# Side-chain replacements in a nanobody against a 3D domain-containing protein

The target is a 3D domain-containing protein from Negativicutes, possibly just one domain of it.

Target sequence: MKQILKHGIMMAVFFQLLNCSAYTHTGNPTASGVYPTEGMAASDHLPFGSVVTLPDGRELVVTDRFGGGYSDRLDIFMDSVSDCWEFGRQWLKCRVVTPNA

Starting nanobody, numbered sequentially: QVQLVESGGGLVQTGGSLRLSCAASGRTFSDLDMGWFRQAPGKEREFVSSISKDGGSTFYANSVKGRFTISRDNAKNTVYLQMNSLKAEDTAVYYCAAALRVEDGSRLRFGDFYWGQGTQVTVSS

Computed backbone of the complex, before any changes:
């Protein structure tokens, strides 16, 4: 695990094998009006603001939990049901940049 | 586990129609969202269509909208793909797929995915 300092904040950089899946919005409004967008992901183990880079170069920001209590999953927001089906579920070696808690 | 068996593929002329069927077994069909994918030689597998477990929501790739219709019959554990106005670019192996639907208020997630062995559709001019 590599550590870096950026704007006075220590950051950890590491690789993790993550079981990645996809999610989308049902089309129903949320009670809060907050709506996830592309580039966002859910994780039950990574701090909010962590940046996860997929092997294909996509960068995702952890902004949510999905409530499963897993330490090795990432749920990636996608705009459409078809994108979710095309992504499926796959294990990916991801680069993670996270604030040290 | 879920087992999926496609049927109804074959040879058809441009402008023609085919109806694909996919019979599911091994898990309660009404818990599954169902879909169709296709793969032409030398190309990646692509999404064609999906239908929610209750039949209330359907989705189509842009290349097939207006020509293909997905439907399901939960009493027969079967999903269908009606393919009309067929074109040469529709030639592919068509795969039936199933996904466990997980819905959490405003979020829609898909759990495990299951795949059939495919049925060949060939569109000749």
């Amino acid at each position: 695990m590599k550590q870096i300092l950026k704007h006075g904040i220590m950051m950890a950089v590491f690789f993790q094998l993550l079981n990645c899946s996809a999610y989308t919005h049902t089309g129903n409004p949320t009670a809060s009006g907050v709506y996830p967008t592309e580039g966002m992901a859910a994780s039950d183990h990574l701090p909010f603001g962590s940046v996860v880079t997929l092997p294909d170069g996509r960068e995702l920001v952890v902004t949510d939990r999905f409530g499963g209590g897993y330490s090795d999953r990432l749920d990636i927001f996608m705009d459409s049901v078809s994108d979710c089906w095309e992504f499926g579920r796959q294990w990916l070696k991801c680069r993670v940049v996270t604030p040290n808690a | 586990q879920v087992q999926l068996v496609e049927s109804g593929g074959g040879l058809v002329q441009t402008g023609g129609s085919l109806r694909l069927s996919c019979a599911a077994s091994g898990r309660t069909f009404s818990d599954l969202d169902m879909g169709w994918f296709r793969q032409a030689p030398g190309k990646e597998r692509e999404f064609v269509s999906s239908i929610s477990k209750d039949g209330g929501s359907t989705f189509y790739a842009n290349s097939v909208k207006g020509r293909f219709t997905i439907s399901r019959d939960n009493a027969k554990n079967t999903v269908y793909l009606q393919m009309n106005s067929l074109k040469a670019e529709d030639t592919a192996v068509y795969y039936c797929a199933a996904a466990l639907r997980v819905e959490d208020g405003s979020r829609l997630r898909f759990g495990d995915f299951y795949w059939g062995q495919g049925t060949q559709v060939t569109v000749s001019s």

All structures and binding effects here, however plausible, were computed rather than measured.

## Trial 1: G105Y

The likely effect of G to Y at position 105 was stronger binding. This CDR3 glycine had only grazed the target loop at T26 and N28. Tyrosine packed on N28, with backbone hydrogen bonds to both residues, while binder S106 gained contact with target T30. A side chain here probably helped seat the loop, and Y105 entered the baseline.

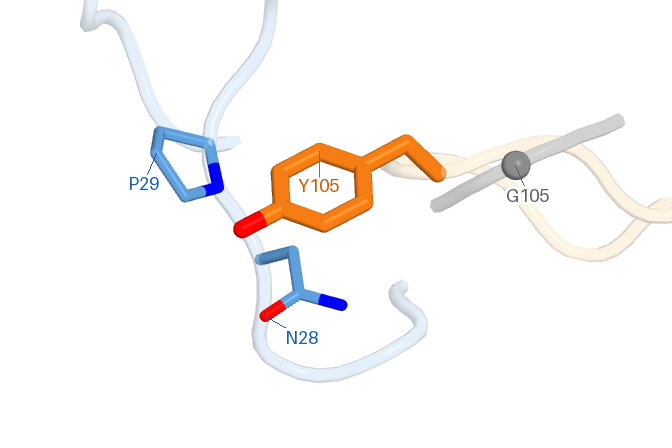
G105Y beside target N28 and P29, with the old side chain gray, the new one orange and target residues blue. Throughout, dashed lines are the polar contacts of just the one model drawn; the text counts only contacts that most of the models share.

## Trial 2: F113G

With F to G at position 113, predicted affinity declined sharply. The CDR3 phenylalanine had rested against target W85 and G88, and the variant could not be placed reliably. Removing a hydrophobic partner of W85 was the probable cause. F113 stayed.

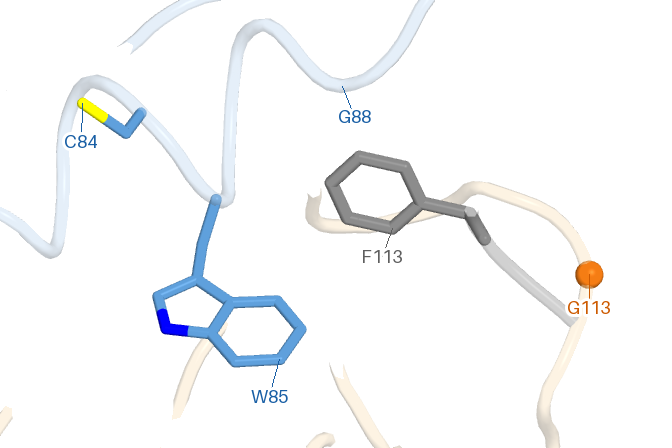
F113G near target C84, W85 and G88.

## Trial 3: R107Y

Following R to Y at position 107, modelled binding was enhanced. The CDR3 arginine had packed on target Y23 and F66, paired with D64 and hydrogen-bonded to the R65 backbone. Tyrosine kept Y23 and reached T30, Y35 and P36 instead, while binder Y105 and S106 picked up target P29. Fitting a ring among aromatic and proline residues apparently outweighed the salt bridge. Y107 joined the baseline.

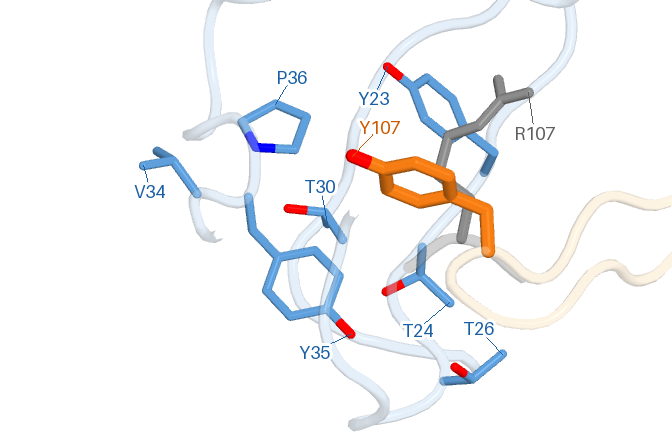
R107Y among target Y23, T30, Y35 and P36.

## Trial 4: D33Q

D to Q at position 33 left predicted binding far below the baseline. Both side chains packed on target W85 from CDR1, so the contacts did not explain the drop. D33 was retained.

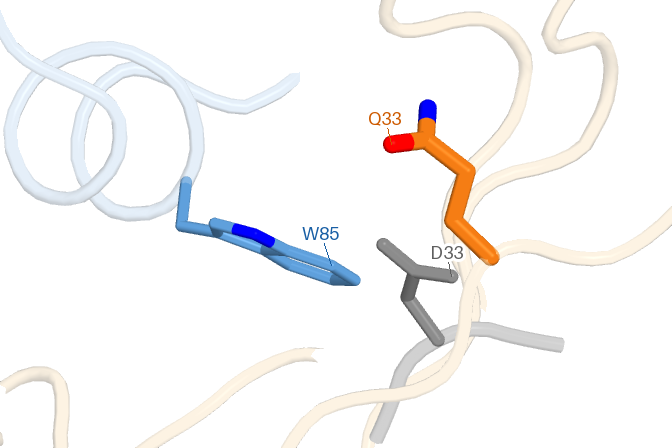
D33Q beside target W85.

## Trial 5: D104Y

For D to Y at position 104, computed binding moved steeply downward. The CDR3 aspartate had brushed target T26. Tyrosine packed on target F66 instead, and binder A97 lost touch with W85. Accommodating the ring may have displaced CDR3. The replacement was dropped.

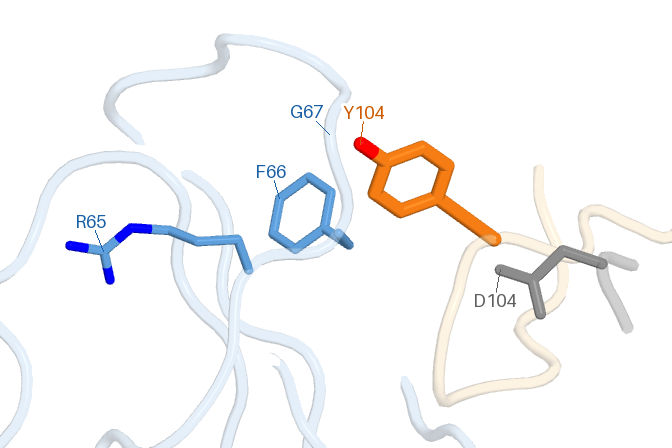
D104Y near target R65, F66 and G67.

## Trial 6: Y105F, S106T, Y107N

Applied together, Y to F at position 105, S to T at 106 and Y to N at 107 were predicted to be very detrimental. This CDR3 stretch had gripped the target's T26–T30 loop and packed on Y23, Y35 and P36. No dependable binding arrangement emerged, and no single replacement could be blamed. The baseline stood.

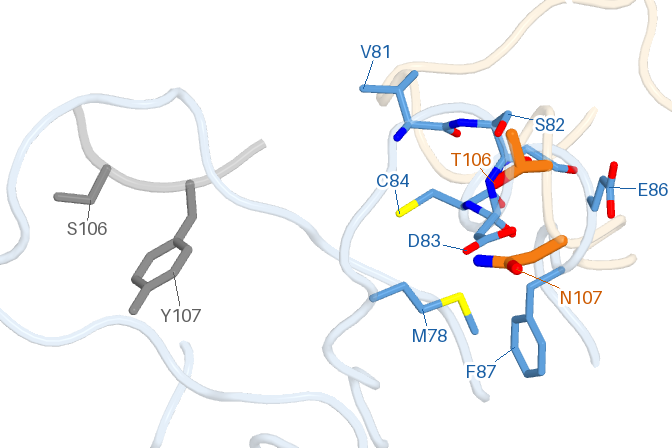
Y107N and S106T, with the variant laid onto the earlier design's pose and target M78 and V81–F87 drawn.

## Trial 7: A97L, A98R, L108I

Combining A to L at position 97, A to R at 98 and L to I at 108 likely made binding much weaker. Both alanines had lain near target W85, while L108 paired backbones with T24. The variant's placement was uncertain. Crowding at the base of CDR3 was one possible cause, and none of the replacements was kept.

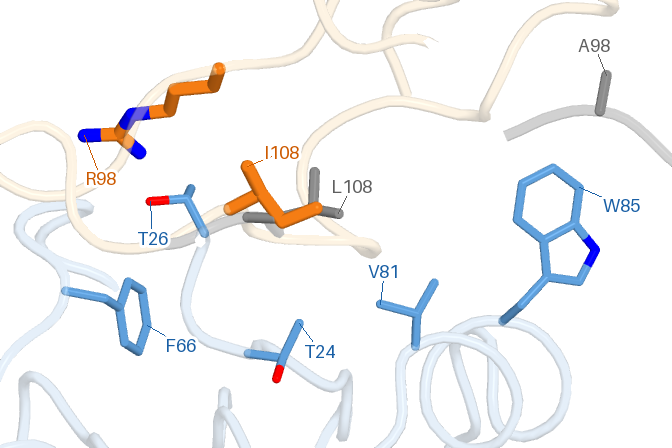
L108I and A98R with target T24, T26, F66, V81 and W85.

## Trial 8: R101I, D104T, R109W

For the variant with R to I at position 101, D to T at 104 and R to W at 109, predicted affinity improved. Position 101 made no consistent contact either way, and 104 still only skimmed target T26. R109 had packed on target Y23 and F66 and formed a salt bridge with D75. Tryptophan packed on all of these plus A42.

Binder F110 also gained backbone hydrogen bonds to target S21 and A22, while losing its bond to R89. The broad indole plausibly filled this site better, but its contribution was not isolated. All three replacements entered the baseline.

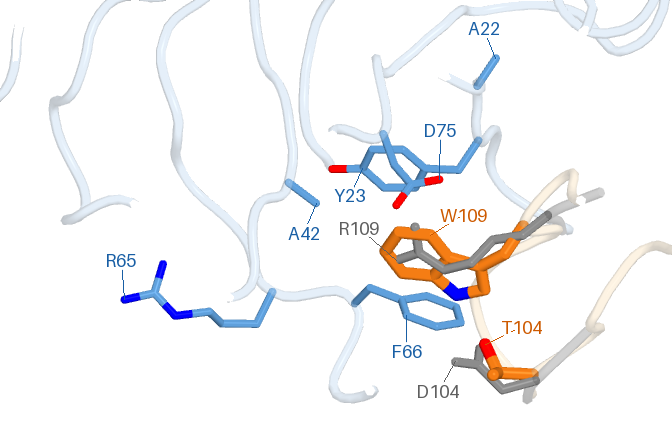
R109W and D104T with target Y23, A42, F66 and D75.

## Trial 9: F113M

Following F to M at position 113, modelled binding was essentially unaltered. Methionine kept target W85 and G88 but lost R89, as did binder G111. A long hydrophobic side chain seemed an adequate substitute for the ring, though F113 remained.

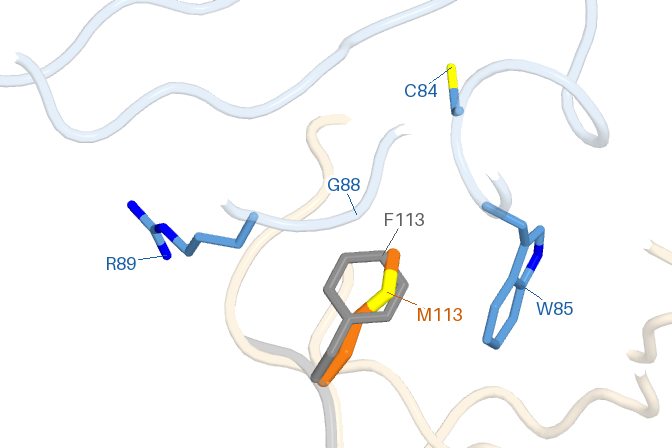
F113M near target W85, G88 and R89.

## Trial 10: Y107R, W109R, F113M

With Y to R at position 107, W to R at 109 and F to M at 113, predicted binding deteriorated greatly. Both arginines formed salt bridges with target D75, but 107 lost P36, and 109 traded its packing for a spot near the like-charged target R73 and R89. Since M113 alone had been neutral, the arginines were the likelier cause. The baseline was unchanged.

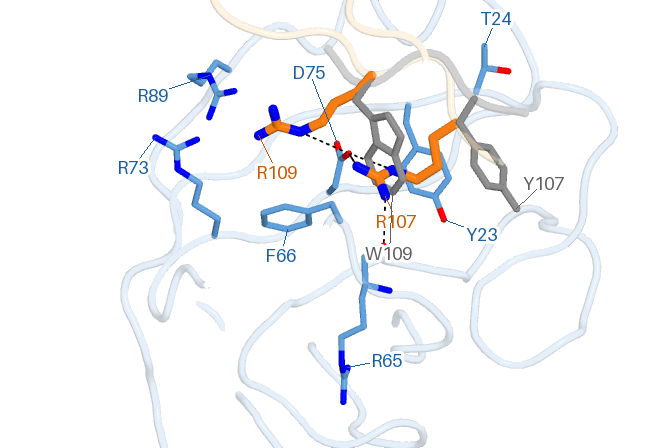
Y107R and W109R among target Y23, F66, R73, D75 and R89.

## Trial 11: F59R

F to R at position 59 sent computed binding downward. This CDR2 position still packed on target V81, but binder S50 lost its hydrogen bond to W85 and F113 lost contact with R89. The long, charged side chain may have disturbed the fit against the target helix. F59 stayed.

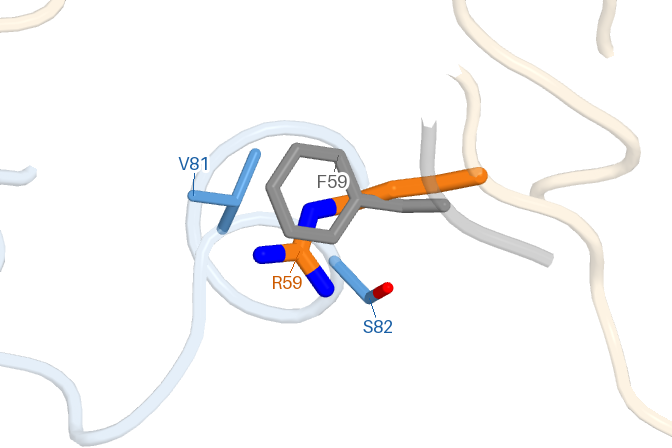
F59R beside target V81 and S82.

## Trial 12: F113D

Applied to this binder, F to D at position 113 was predicted to be strongly detrimental. Phenylalanine had covered target W85, G88 and R89, whereas the variant had no credible placement. Together with the glycine and methionine results, this suggested a need for hydrophobic bulk, despite the nearby arginine. F113 was kept.

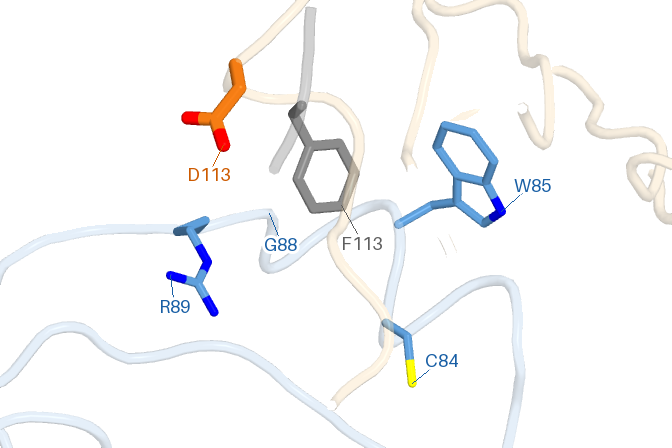
F113D near target W85, G88 and R89, with the variant laid onto the earlier design's pose.

## Trial 13: D33N

D to N at position 33 likely made binding neither stronger nor weaker. Asparagine packed on target W85 just as aspartate had. Given the earlier loss with the longer glutamine, length probably mattered more than charge here. The baseline kept D33.

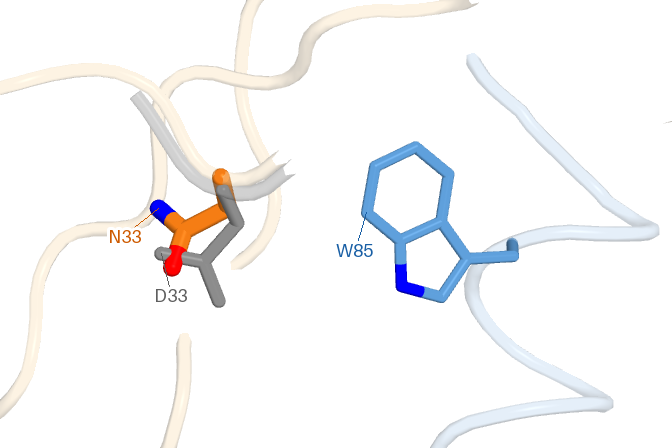
D33N beside target W85.

## Trial 14: S50R, S106M, L108I

With S to R at position 50, S to M at 106 and L to I at 108, predicted affinity declined heavily. In CDR2, R50 added packing on target V81 but lost the serine's hydrogen bond to W85. M106 lost the bond to the target P29 backbone, while I108 preserved leucine's contacts. Either serine's hydroxyl may have mattered. None was carried forward.

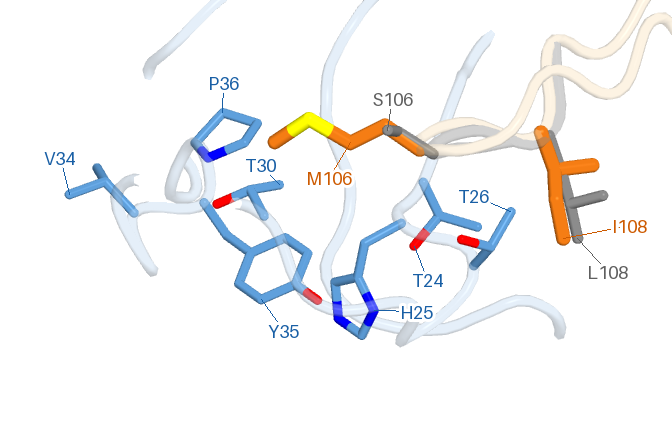
S106M and L108I near target T24, T26, T30 and P36.

## Trial 15: Y107K, W109R, F113I

Following Y to K at position 107, W to R at 109 and F to I at 113, modelled binding was greatly reduced. K107 and R109 formed salt bridges with target D64 and D75, respectively, but gave up P36 and A42. I113 lost target R89, and binder Y105 and S106 lost P29. Charge pairing again seemed a poor exchange for aromatic packing, though the effects could not be separated. The baseline stood.

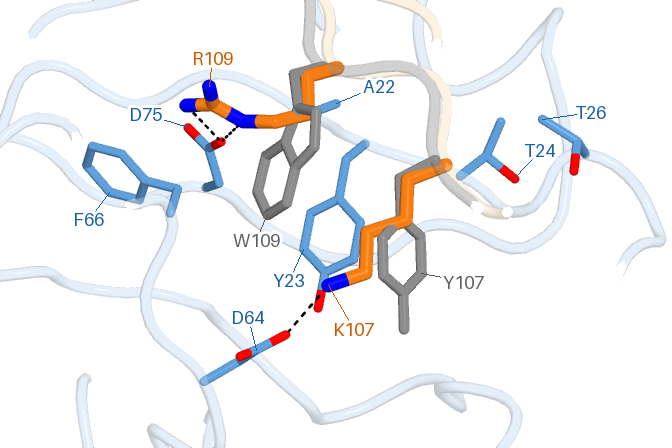
Y107K and W109R among target Y23, D64, F66 and D75.

## Trial 16: Y105R

With Y to R at position 105, predicted binding held steady against the baseline. Arginine lost target P29 but retained the packing on N28 and the backbone hydrogen bonds to T26 and N28. The earlier gain over glycine therefore probably did not require a ring. Y105 remained.

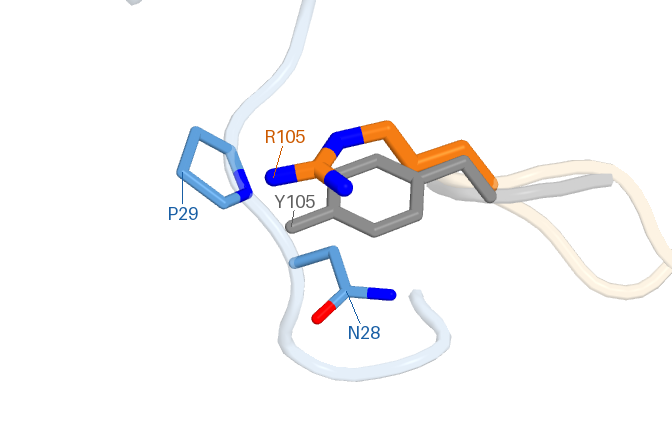
Y105R beside target N28 and P29.

## Trial 17: F59D

For F to D at position 59, computed binding showed no clear shift. Aspartate made only glancing contact with target V81 and S82, so phenylalanine's packing on V81 appeared dispensable. Arginine's earlier penalty more likely came from its length or positive charge. F59 was retained.

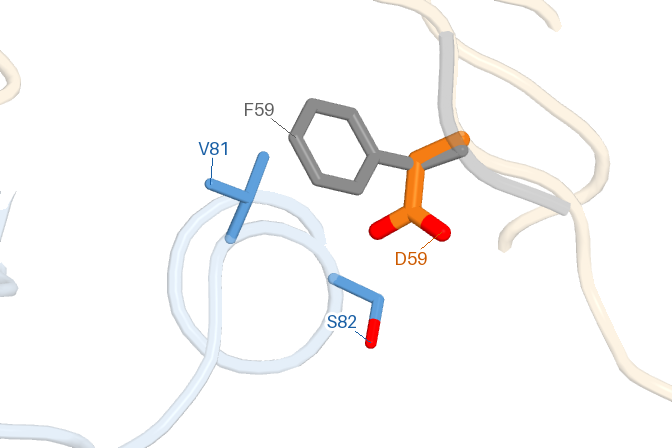
F59D beside target V81 and S82.

## Trial 18: F110V

F to V at position 110 was predicted to be highly detrimental. Valine kept the backbone hydrogen bonds to target S21 and A22 and still touched C84, but no longer packed on A22 or W85. Binder F47 and S50 also lost hydrogen bonds to target E86 and W85, respectively. Valine was probably too small to span the target's strand and helix, and F110 stayed.

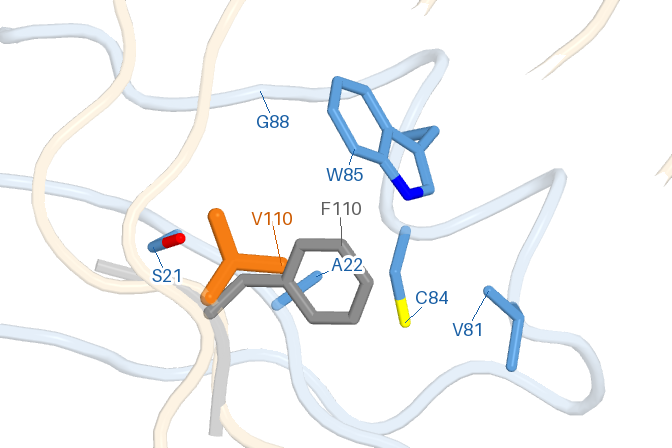
F110V among target S21, A22, C84 and W85.

## The final design and what the target wants

The best design came from trial 8 and carried R101I, D104T, G105Y, R107Y and R109W. It was predicted to bind far better than the start, with a confidently modelled interface.

Final sequence: QVQLVESGGGLVQTGGSLRLSCAASGRTFSDLDMGWFRQAPGKEREFVSSISKDGGSTFYANSVKGRFTISRDNAKNTVYLQMNSLKAEDTAVYYCAAALIVETYSYLWFGDFYWGQGTQVTVSS

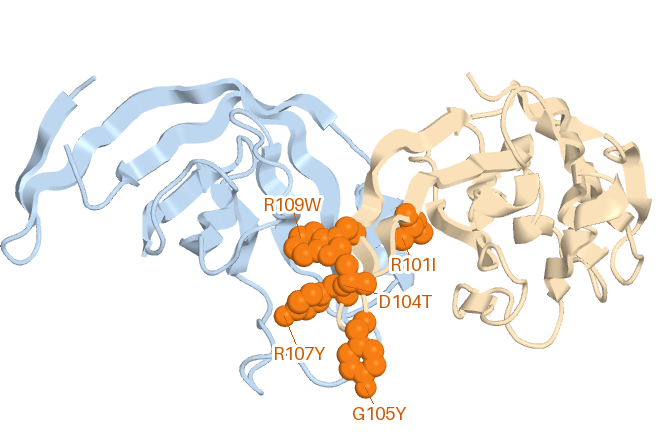
The whole final complex, with the target pale blue, the binder pale orange and side chains that differ from the start as orange spheres.

The predictions favored a hydrophobic cradle around the target's helical W85, with a large ring at binder 110 and phenylalanine or methionine at 113. Framework F37 and F47 completed the cradle but were never varied. Nearby, they favored short aspartate or asparagine at 33, and the best design kept small residues at 50, 97 and 98, which were changed only in combinations.

Along the target's S21–T30 strand and loop, the predictions favored backbone hydrogen bonding from binder 105, 106, 108 and 110. Position 105 accepted tyrosine or arginine, 107 preferred tyrosine, and the best design paired these with serine at 106 and tryptophan at 109.

They disfavored trading the rings at 107 and 109 for salt bridges, shrinking 110, and putting glycine or aspartate at 113. Glutamine at 33, arginine at 59 and tyrosine at 104 were also predicted to weaken binding, even though each touched the target.